The starting design was a nanobody modelled against the copper chaperone PCu(A)C from Nocardioidaceae, whose sequence here may cover only one domain. Its CDR2 loop lay against the target's strands, with CDR3 over neighbouring loops. All structures and binding effects described here were computed, and none was measured. Numbering runs sequentially along each chain, not by an antibody scheme.

Target: MKAVLLLADAAEVTNGKVSSLGAGWSVTATPTPPMALVAVIDVPWDQTNQKHQLVIELRDADGRAVSFQRGPEGQPLPALHVEAEFEVGRPPGVPAGTPMRHQLAIALAGGVPLAAGEKYEFHLTIDGEDMDSWLATFLVRP

Starting nanobody: QVQLVETGGGLVQPGGSLRLSCTASGFTFSKKGMTWYRQAPGKQRELVAVIWNIPSATNYTDSVRGRFTISRDNTKNMVYLQMNSLKPEDTAVYYCNVWMSDSWGQGTQVTVSS

Predicted complex (target, then binder):
């Protein structure tokens, strides 16, 4: 899989295309403003017509999942943790061997109380695998 | 004004099932993440499940994973929580909400007792 994860002020997927405003920022405020996660995934032809799993998770500078809420056993919950299933098909007229693209846009309401002056990253995994090029890293202003 | 109405709570024996419903209005429902929270007596409110604006995108607290299922119907502005294999520790008032919102409804009581 090849993928890109971007931060935007807003985004949606319409008619198989991403529409976004303010995409590509890497510095934000706390509490966070409203934002969107945009993922664009190229699925190799031999992996089309089957289900795939993705996870997007916010992590701090130490690589630990960020949580500001606790579960019933007193354990932290990741505040920004997305699990999703996706599948891409094989449209008529597309030659075999052509990678097929999947896009998603996750809307995140503002108000997340991140630590000022700290770095964070959204970490993407697909079918349990990750790559450094799939990270979306940002700084929260001091 | 965000308005949230939770229904479907009740008394159930351990191992039983309930389906909670939440009717939402006052915002563009299909563009918002939705949550279920619960609050047991004397405890802080805690996140149970989230469903993002894409209905296949979810997450759960570990204590309910595999037993509870969150879903949504964007045509009816409804979010659901299917609760299976209920345990006494699931006893709480359950609330739906928009993700990160401070607006709360009355909730619906779930009591798991033999």
């Amino acid at each position: 899989m090849k993928a890109v994860l971007l931060l935007a002020d807003a985004a949606e997927v319409t008619n198989g295309k991403v529409s976004s405003l303010g995409a590509g920022w890497s510095v934000t405020a706390t509490p966070t403003p409203p934002m969107a996660l945009v993922a664009v995934i190229d699925v190799p032809w031999d992996q089309t017509n089957q289900k795939h799993q993705l996870v997007i998770e916010l992590r701090d500078a130490d690589g630990r999942a960020v949580s500001f809420q606790r579960g019933p056993e007193g354990q932290p919950l990741p505040a920004l943790h997305v699990e999703a299933e996706f599948e891409v098909g094989r449209p008529p007229g597309v030659p075999a061997g052509t990678p097929m693209r999947h896009q998603l846009a996750i809307a995140l309401a503002g108000g997340v109380p991140l630590a000022a002056g700290e770095k964070y990253e959204f970490h993407l995994t697909i079918d349990g695998e990750d790559m450094d090029s799939w990270l979306a890293t940002f700084l929260v202003r001091p | 004004q965000v308005q949230l109405v939770e229904t479907g709570g009740g008394l159930v024996q351990p191992g039983g099932s309930l389906r909670l419903s939440c009717t939402a209005s006052g915002f563009t429902f299909s563009k918002k993440g939705m949550t279920w929270y619960r609050q047991a007596p004397g405890k802080q409110r805690e996140l149970v499940a989230v469903i993002w604006n894409i209905p296949s995108a979810t997450n759960y607290t570990d204590s309910v994973r595999g037993r509870f299922t969150i879903s949504r119907d964007n045509t009816k502005n409804m979010v659901y929580l299917q609760m299976n294999s209920l345990k006494p520790e699931d006893t709480a008032v359950y609330y739906c909400n928009v993700w990160m919102s401070d607006s709360w409804g009355q909730g619906t009581q779930v009591t798991v007792s033999s």

In CDR2, Trp52 hydrogen-bonded to the backbone of target His81 and rested on Val82, Ile106 and Leu108. Binder Asn53 bonded to the backbone of target Ala105 and Ala107, while binder Thr58 paired backbones with target Glu83, which also formed a salt bridge with framework Arg65. In CDR3, Trp99 covered target Leu80, Leu108 and Ala109, and Met100 met target Gly111 and Val112. Each trial edited the baseline, the best design up to that point.

## Trial 1: position 56

Changing Ser56 to Ile in CDR2 severely undermined the predicted interaction. The serine had only grazed target Glu83, Ala84 and Glu85, yet the variant had no reliable pose. A branched hydrocarbon may have fitted poorly beside these acidic residues.

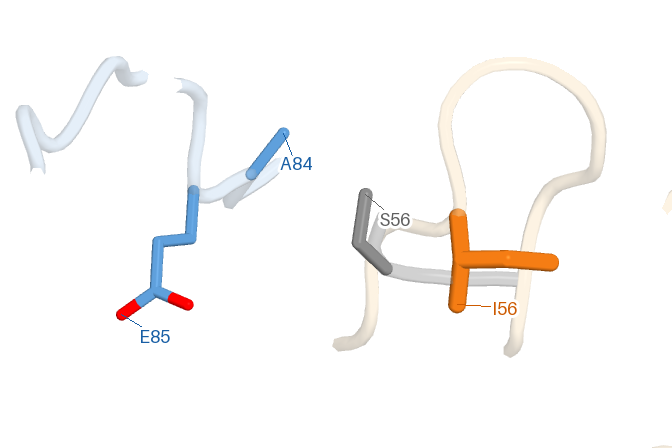
Ser56 to Ile, overlaid on the earlier pose near target Ala84 and Glu85, with the old side chain gray, the new one orange and target residues blue. Here and below, any dashes link polar atoms that lie close in one sampled model; the discussion ignores those that don't recur across predictions.

## Trial 2: positions 52, 56 and 99

The variant with Trp52 to Arg, Ser56 to Asn and Trp99 to Ile was predicted to bind far less tightly than the baseline. No convincing placement emerged. Both tryptophans had covered hydrophobic target residues, including Leu108, so losing their rings was a plausible cause, though the edits were not separated.

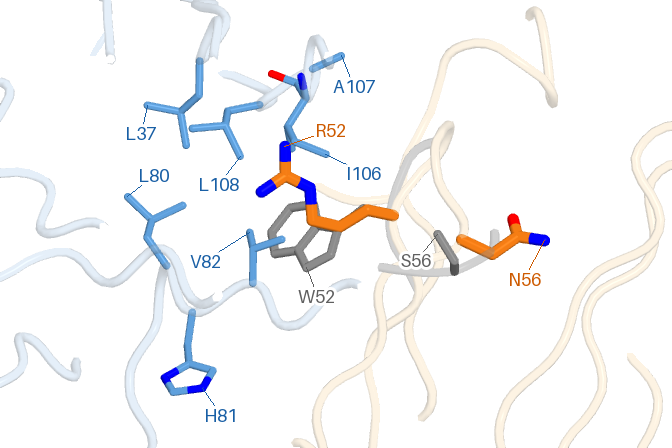
Trp52 to Arg and Ser56 to Asn, overlaid on the earlier pose with target His81, Val82, Ile106 and Leu108.

## Trial 3: positions 54, 57 and 59

Modelled together, Ile54 to Phe, Ala57 to Pro and Asn59 to Gln appeared to impair binding greatly. Binder Ile54 had lain against target Leu104, Ala105 and Ile106, Ala57 had brushed the strands, and Asn59 had touched target His81. The variant's position was uncertain; larger side chains or proline's backbone constraint may have distorted CDR2.

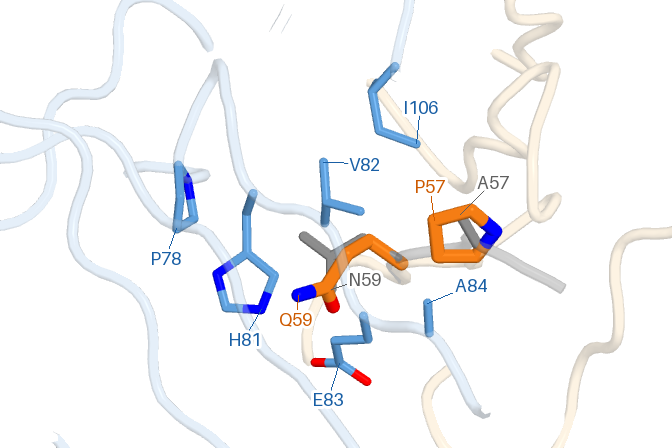
Asn59 to Gln and Ala57 to Pro, overlaid on the earlier pose with target His81, Val82, Glu83 and Ile106.

## Trial 4: positions 52, 53 and 99

Combining Trp52 to Val, Asn53 to Trp and Trp99 to Phe brought a large loss of predicted affinity and left no dependable pose. The edits shrank two hydrophobic anchors and replaced an amide suited to bonding with the target backbone at Ala105 and Ala107. Any of these could have contributed.

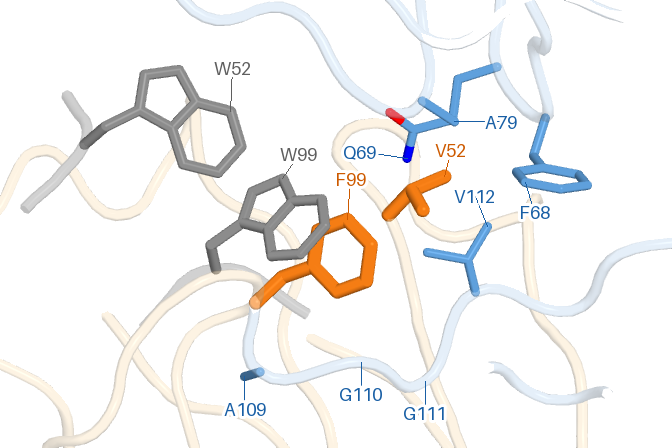
Trp99 to Phe and Trp52 to Val, shown with target Phe68, Ala79, Ala109 and Val112.

## Trial 5: positions 52, 54 and 59

With Trp52 to Tyr, Ile54 to Arg and Asn59 to Gln, the computed interaction was much weaker. The variant could not be placed with confidence. Tyrosine kept an aromatic ring, whereas arginine brought a long, charged chain to a position facing target Leu104 and Ile106, but the trial could not apportion the loss.

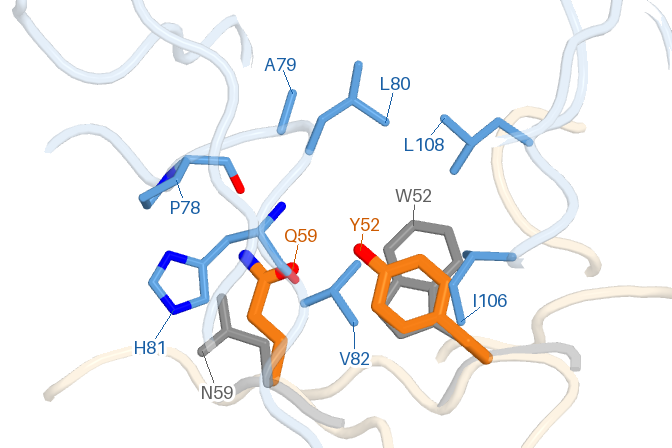
Trp52 to Tyr and Asn59 to Gln, overlaid on the earlier pose with target His81, Val82, Ile106 and Leu108.

## Trial 6: position 54

The Ile54 to Asp variant was predicted to bind more tightly than the baseline. Isoleucine had contacted target Leu104, Ala105 and Ile106, while aspartate touched only Leu104. The contacts did not explain the gain, although a short polar residue may have suited the CDR2 turn. Asp54 was carried forward.

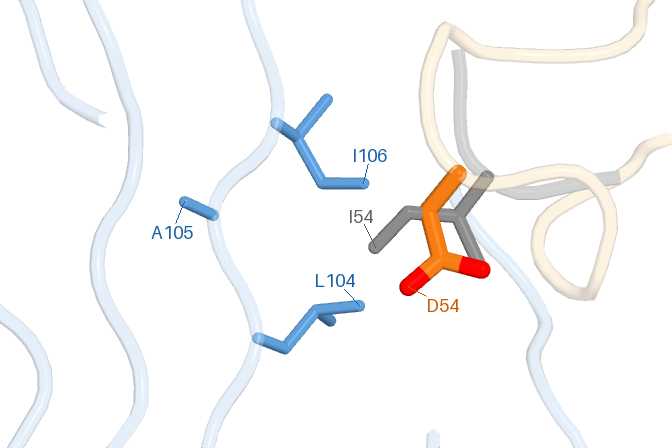
Ile54 to Asp beside target Leu104, Ala105 and Ile106.

## Trial 7: position 99

In the model, Trp99 to Tyr appeared to leave binding about the same. This CDR3 position kept target Leu80 and Ala109, gave up Leu108 and Val112, and reached Pro78. Binder Val50 also met Pro78, and binder Met100 met Ala109. Gains and losses apparently balanced, and the baseline was retained.

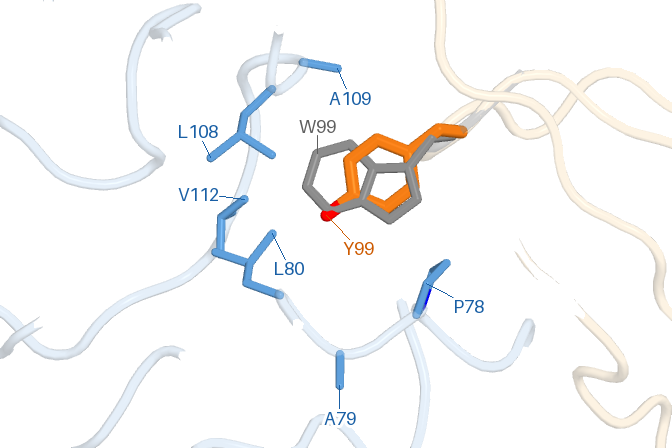
Trp99 to Tyr among target Pro78, Leu80, Leu108, Ala109 and Val112.

## Trial 8: positions 28, 32 and 99

Thr28 to Asp, Lys32 to Asn and Trp99 to Tyr together gave a gain in predicted affinity. Tyr99 repeated the contacts of trial 7, and binder Asp102 newly touched target Arg70. Neither CDR1 position made lasting contact before or after. Since Tyr99 alone had been neutral, the CDR1 edits probably helped indirectly, perhaps through loop shape or charge. All three entered the baseline.

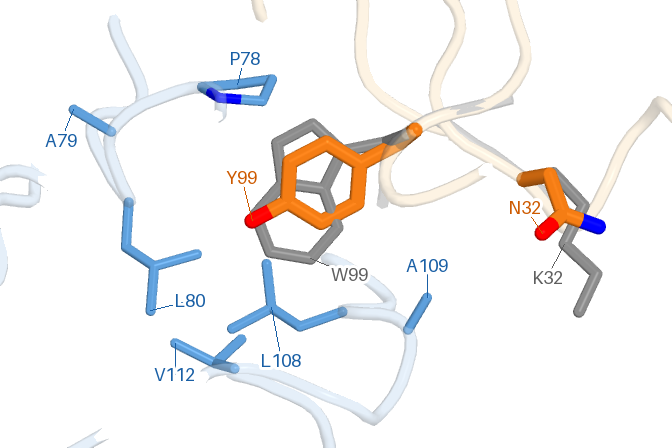
Trp99 to Tyr and Lys32 to Asn, shown with target Pro78, Leu80, Leu108 and Ala109.

## Trial 9: position 99

Changing Tyr99 to Ser sharply undermined the modelled interaction. The ring had rested on target Pro78, Leu80 and Ala109, and without it no trustworthy pose was found. Serine kept a hydroxyl but presumably lacked the reach and surface to cover this patch.

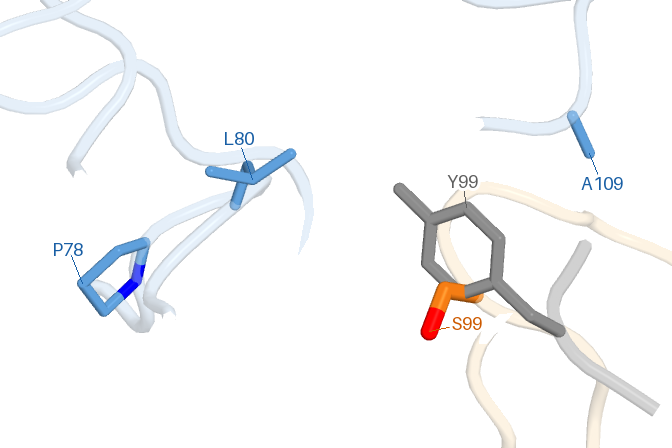
Tyr99 to Ser near target Pro78, Leu80 and Ala109.

## Trial 10: position 54

The Asp54 to Arg variant was expected to bind far less tightly than the baseline. Aspartate had sat against target Leu104; with arginine, the binder had no clear placement. Its length or positive charge seemed unwelcome here, and might also have accounted for trial 5.

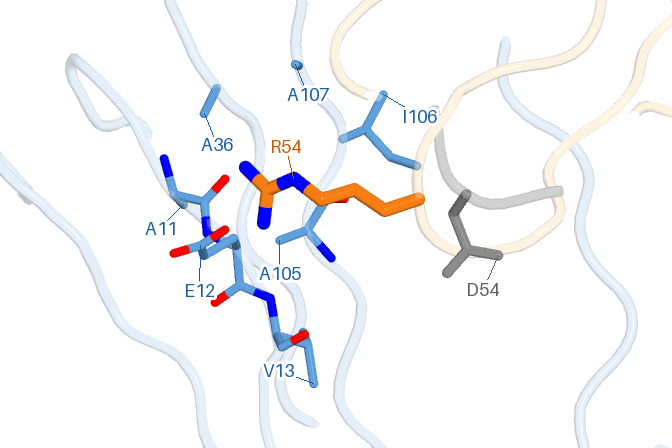
Asp54 to Arg, overlaid on the earlier pose with target Ala105, Ile106 and Ala107.

## Trial 11: positions 52, 54, 58 and 100

The modelled combination of Trp52 to Tyr, Asp54 to Ser, Thr58 to His and Met100 to Gly appeared to enhance binding. Tyr52 preserved the tryptophan's contacts and backbone bond while also leaning on target His81. His58 kept the backbone pairing with target Glu83 and added packing against it. Ser54 only skimmed the target, and Gly100 gave up methionine's packing and its backbone bond to target Arg70.

The framework's contacts shifted too: Gln44 bonded to target Arg70, Tyr37 exchanged a hydrogen bond for packing at target Pro76, and binder Leu47 and Val50 left target Pro78. Tyr99 now bonded to the backbone of target Ala79 and Ala109. A smaller residue at position 100 may have permitted this reseating, but no edit was isolated. All four were carried forward.

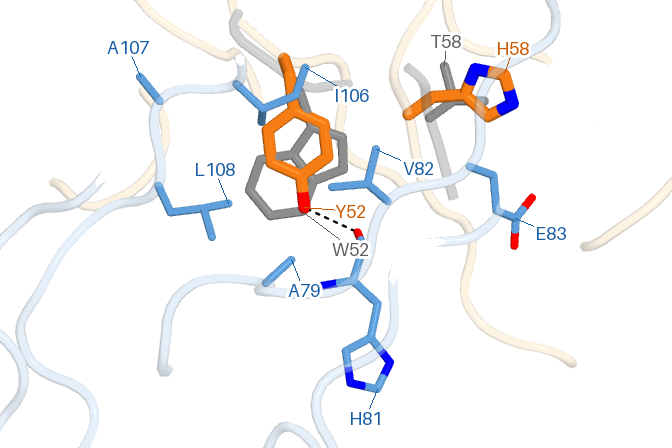
Trp52 to Tyr and Thr58 to His with target His81, Val82, Glu83, Ile106 and Leu108.

## Trial 12: positions 52, 56, 99 and 100

Tyr52 to Trp, Ser56 to Asn, Tyr99 to Phe and Gly100 to Leu produced a large drop in predicted affinity. Trp52 lacked the bond to target His81, and Phe99, having no hydroxyl, lacked those to target Ala79 and Ala109. Asn56 remained peripheral, Leu100 reached target Leu77, and framework Gln44 and Tyr37 lost their target contacts. The added hydrophobic contact apparently could not replace the lost hydrogen bonds.

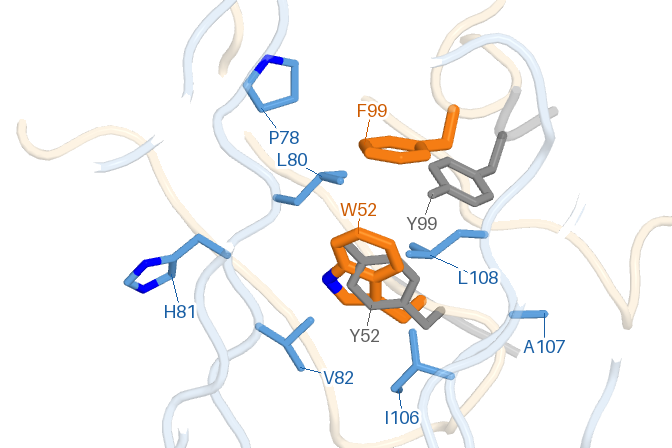
Tyr52 to Trp and Tyr99 to Phe with target Pro78, Leu80, His81, Val82 and Leu108.

## Trial 13: position 52

Changing Tyr52 to Asn greatly weakened the predicted interaction and left the pose unresolved. Tyrosine had bonded to target His81 while covering Val82, Ile106 and Leu108. An amide can donate a hydrogen bond, but was probably too short and polar to replace the ring.

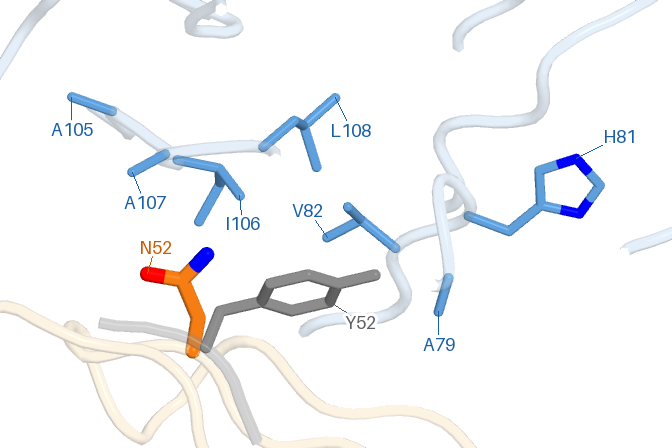
Tyr52 to Asn, overlaid on the earlier pose with target His81, Val82, Ile106 and Leu108.

## Trial 14: positions 28, 31, 32 and 58

The variant with Asp28 to Thr, Lys31 to Ile, Asn32 to Ser and His58 to Thr was computed to bind less tightly than the baseline. Thr58 held the backbone pairing with target Glu83 but lost histidine's packing, and binder Val50 left target Ala79. The CDR1 positions still made no stable contact, though indirect effects could not be excluded.

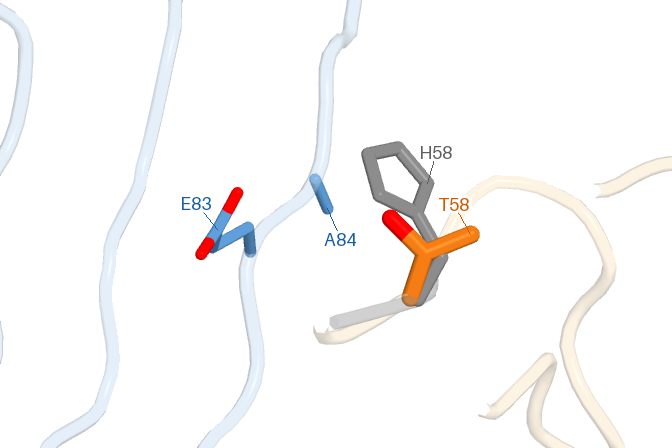
His58 to Thr beside target Glu83 and Ala84.

## Trial 15: positions 31, 32, 55 and 58

Modelling Lys31 to Ile, Asn32 to Ser, Pro55 to Ser and His58 to Thr suggested much poorer binding. Of these positions, only 58 steadily touched the target, again losing its packing on Glu83. Binder Tyr52 gained a bond to target Ala79 but stopped packing on His81, while binder Val50 and Tyr99 lost packing on Ala79. Removing proline may have loosened CDR2, although this was not tested alone.

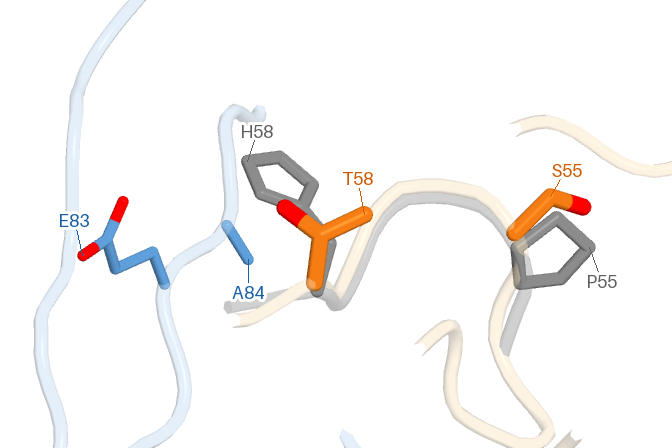
His58 to Thr and Pro55 to Ser, shown with target Glu83 and Ala84.

## Trial 16: positions 52, 54 and 99

Tyr52 to Trp, Ser54 to Thr and Tyr99 to Trp led to a large loss of predicted affinity. Thr54 gained packing on target Leu104 and a bond to the Ala105 backbone, and Trp99 spread onto target Leu80 and Val112. However, the tyrosines' bonds to target Ala79, His81 and Ala109 vanished, along with the Gln44 and Tyr37 framework contacts. Both tryptophans had served in the starting design, so their fit probably depended on the surrounding residues.

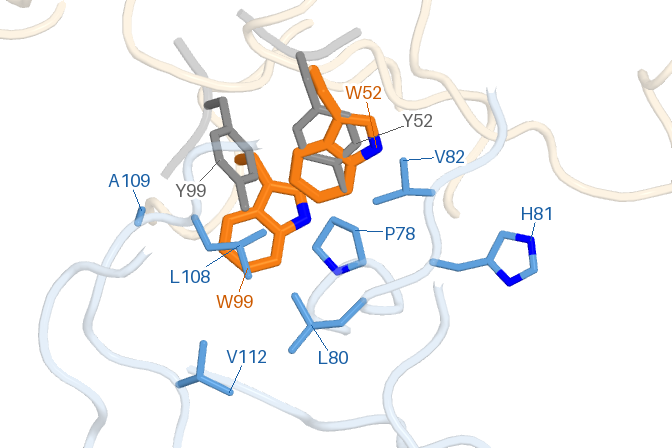
Tyr52 to Trp and Tyr99 to Trp with target Pro78, Leu80, His81, Leu108 and Ala109.

## What the predictions favored

The best design came from trial 11, with a confidently modelled interface and far better predicted binding than the start. It carried Asp28, Asn32, Tyr52, Ser54, His58, Tyr99 and Gly100.

Final nanobody: QVQLVETGGGLVQPGGSLRLSCTASGFDFSKNGMTWYRQAPGKQRELVAVIYNSPSAHNYTDSVRGRFTISRDNTKNMVYLQMNSLKPEDTAVYYCNVYGSDSWGQGTQVTVSS

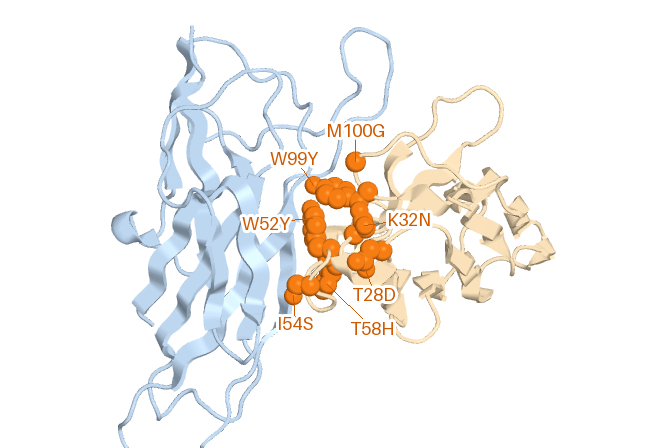
The whole final complex, with the target pale blue, the binder pale orange and side chains that differ from the start as orange spheres.

The predictions favored aromatic residues at binder positions 52 and 99, the first over target Val82, Ile106 and Leu108, the second over target Pro78 to Ala79 and Leu108 to Ala109. In the final setting these were tyrosines, which combined packing with hydrogen bonds to the target backbone. Around them, binder Asn53 bonded to target Ala107, binder His58 and Arg65 held target Glu83, and the framework engaged target Arg70 through Gln44 and Arg45, and Pro76 through Tyr37 and Trp104.

Short polar residues suited binder position 54, and the best design kept Pro55, Ser56 and Gly100. The clearest things to avoid, each tested alone, were Asn52, Arg54, Ile56 and Ser99. More broadly, the predictions disfavored variants that added hydrophobic bulk while losing the tyrosines' hydrogen bonds and the framework contacts.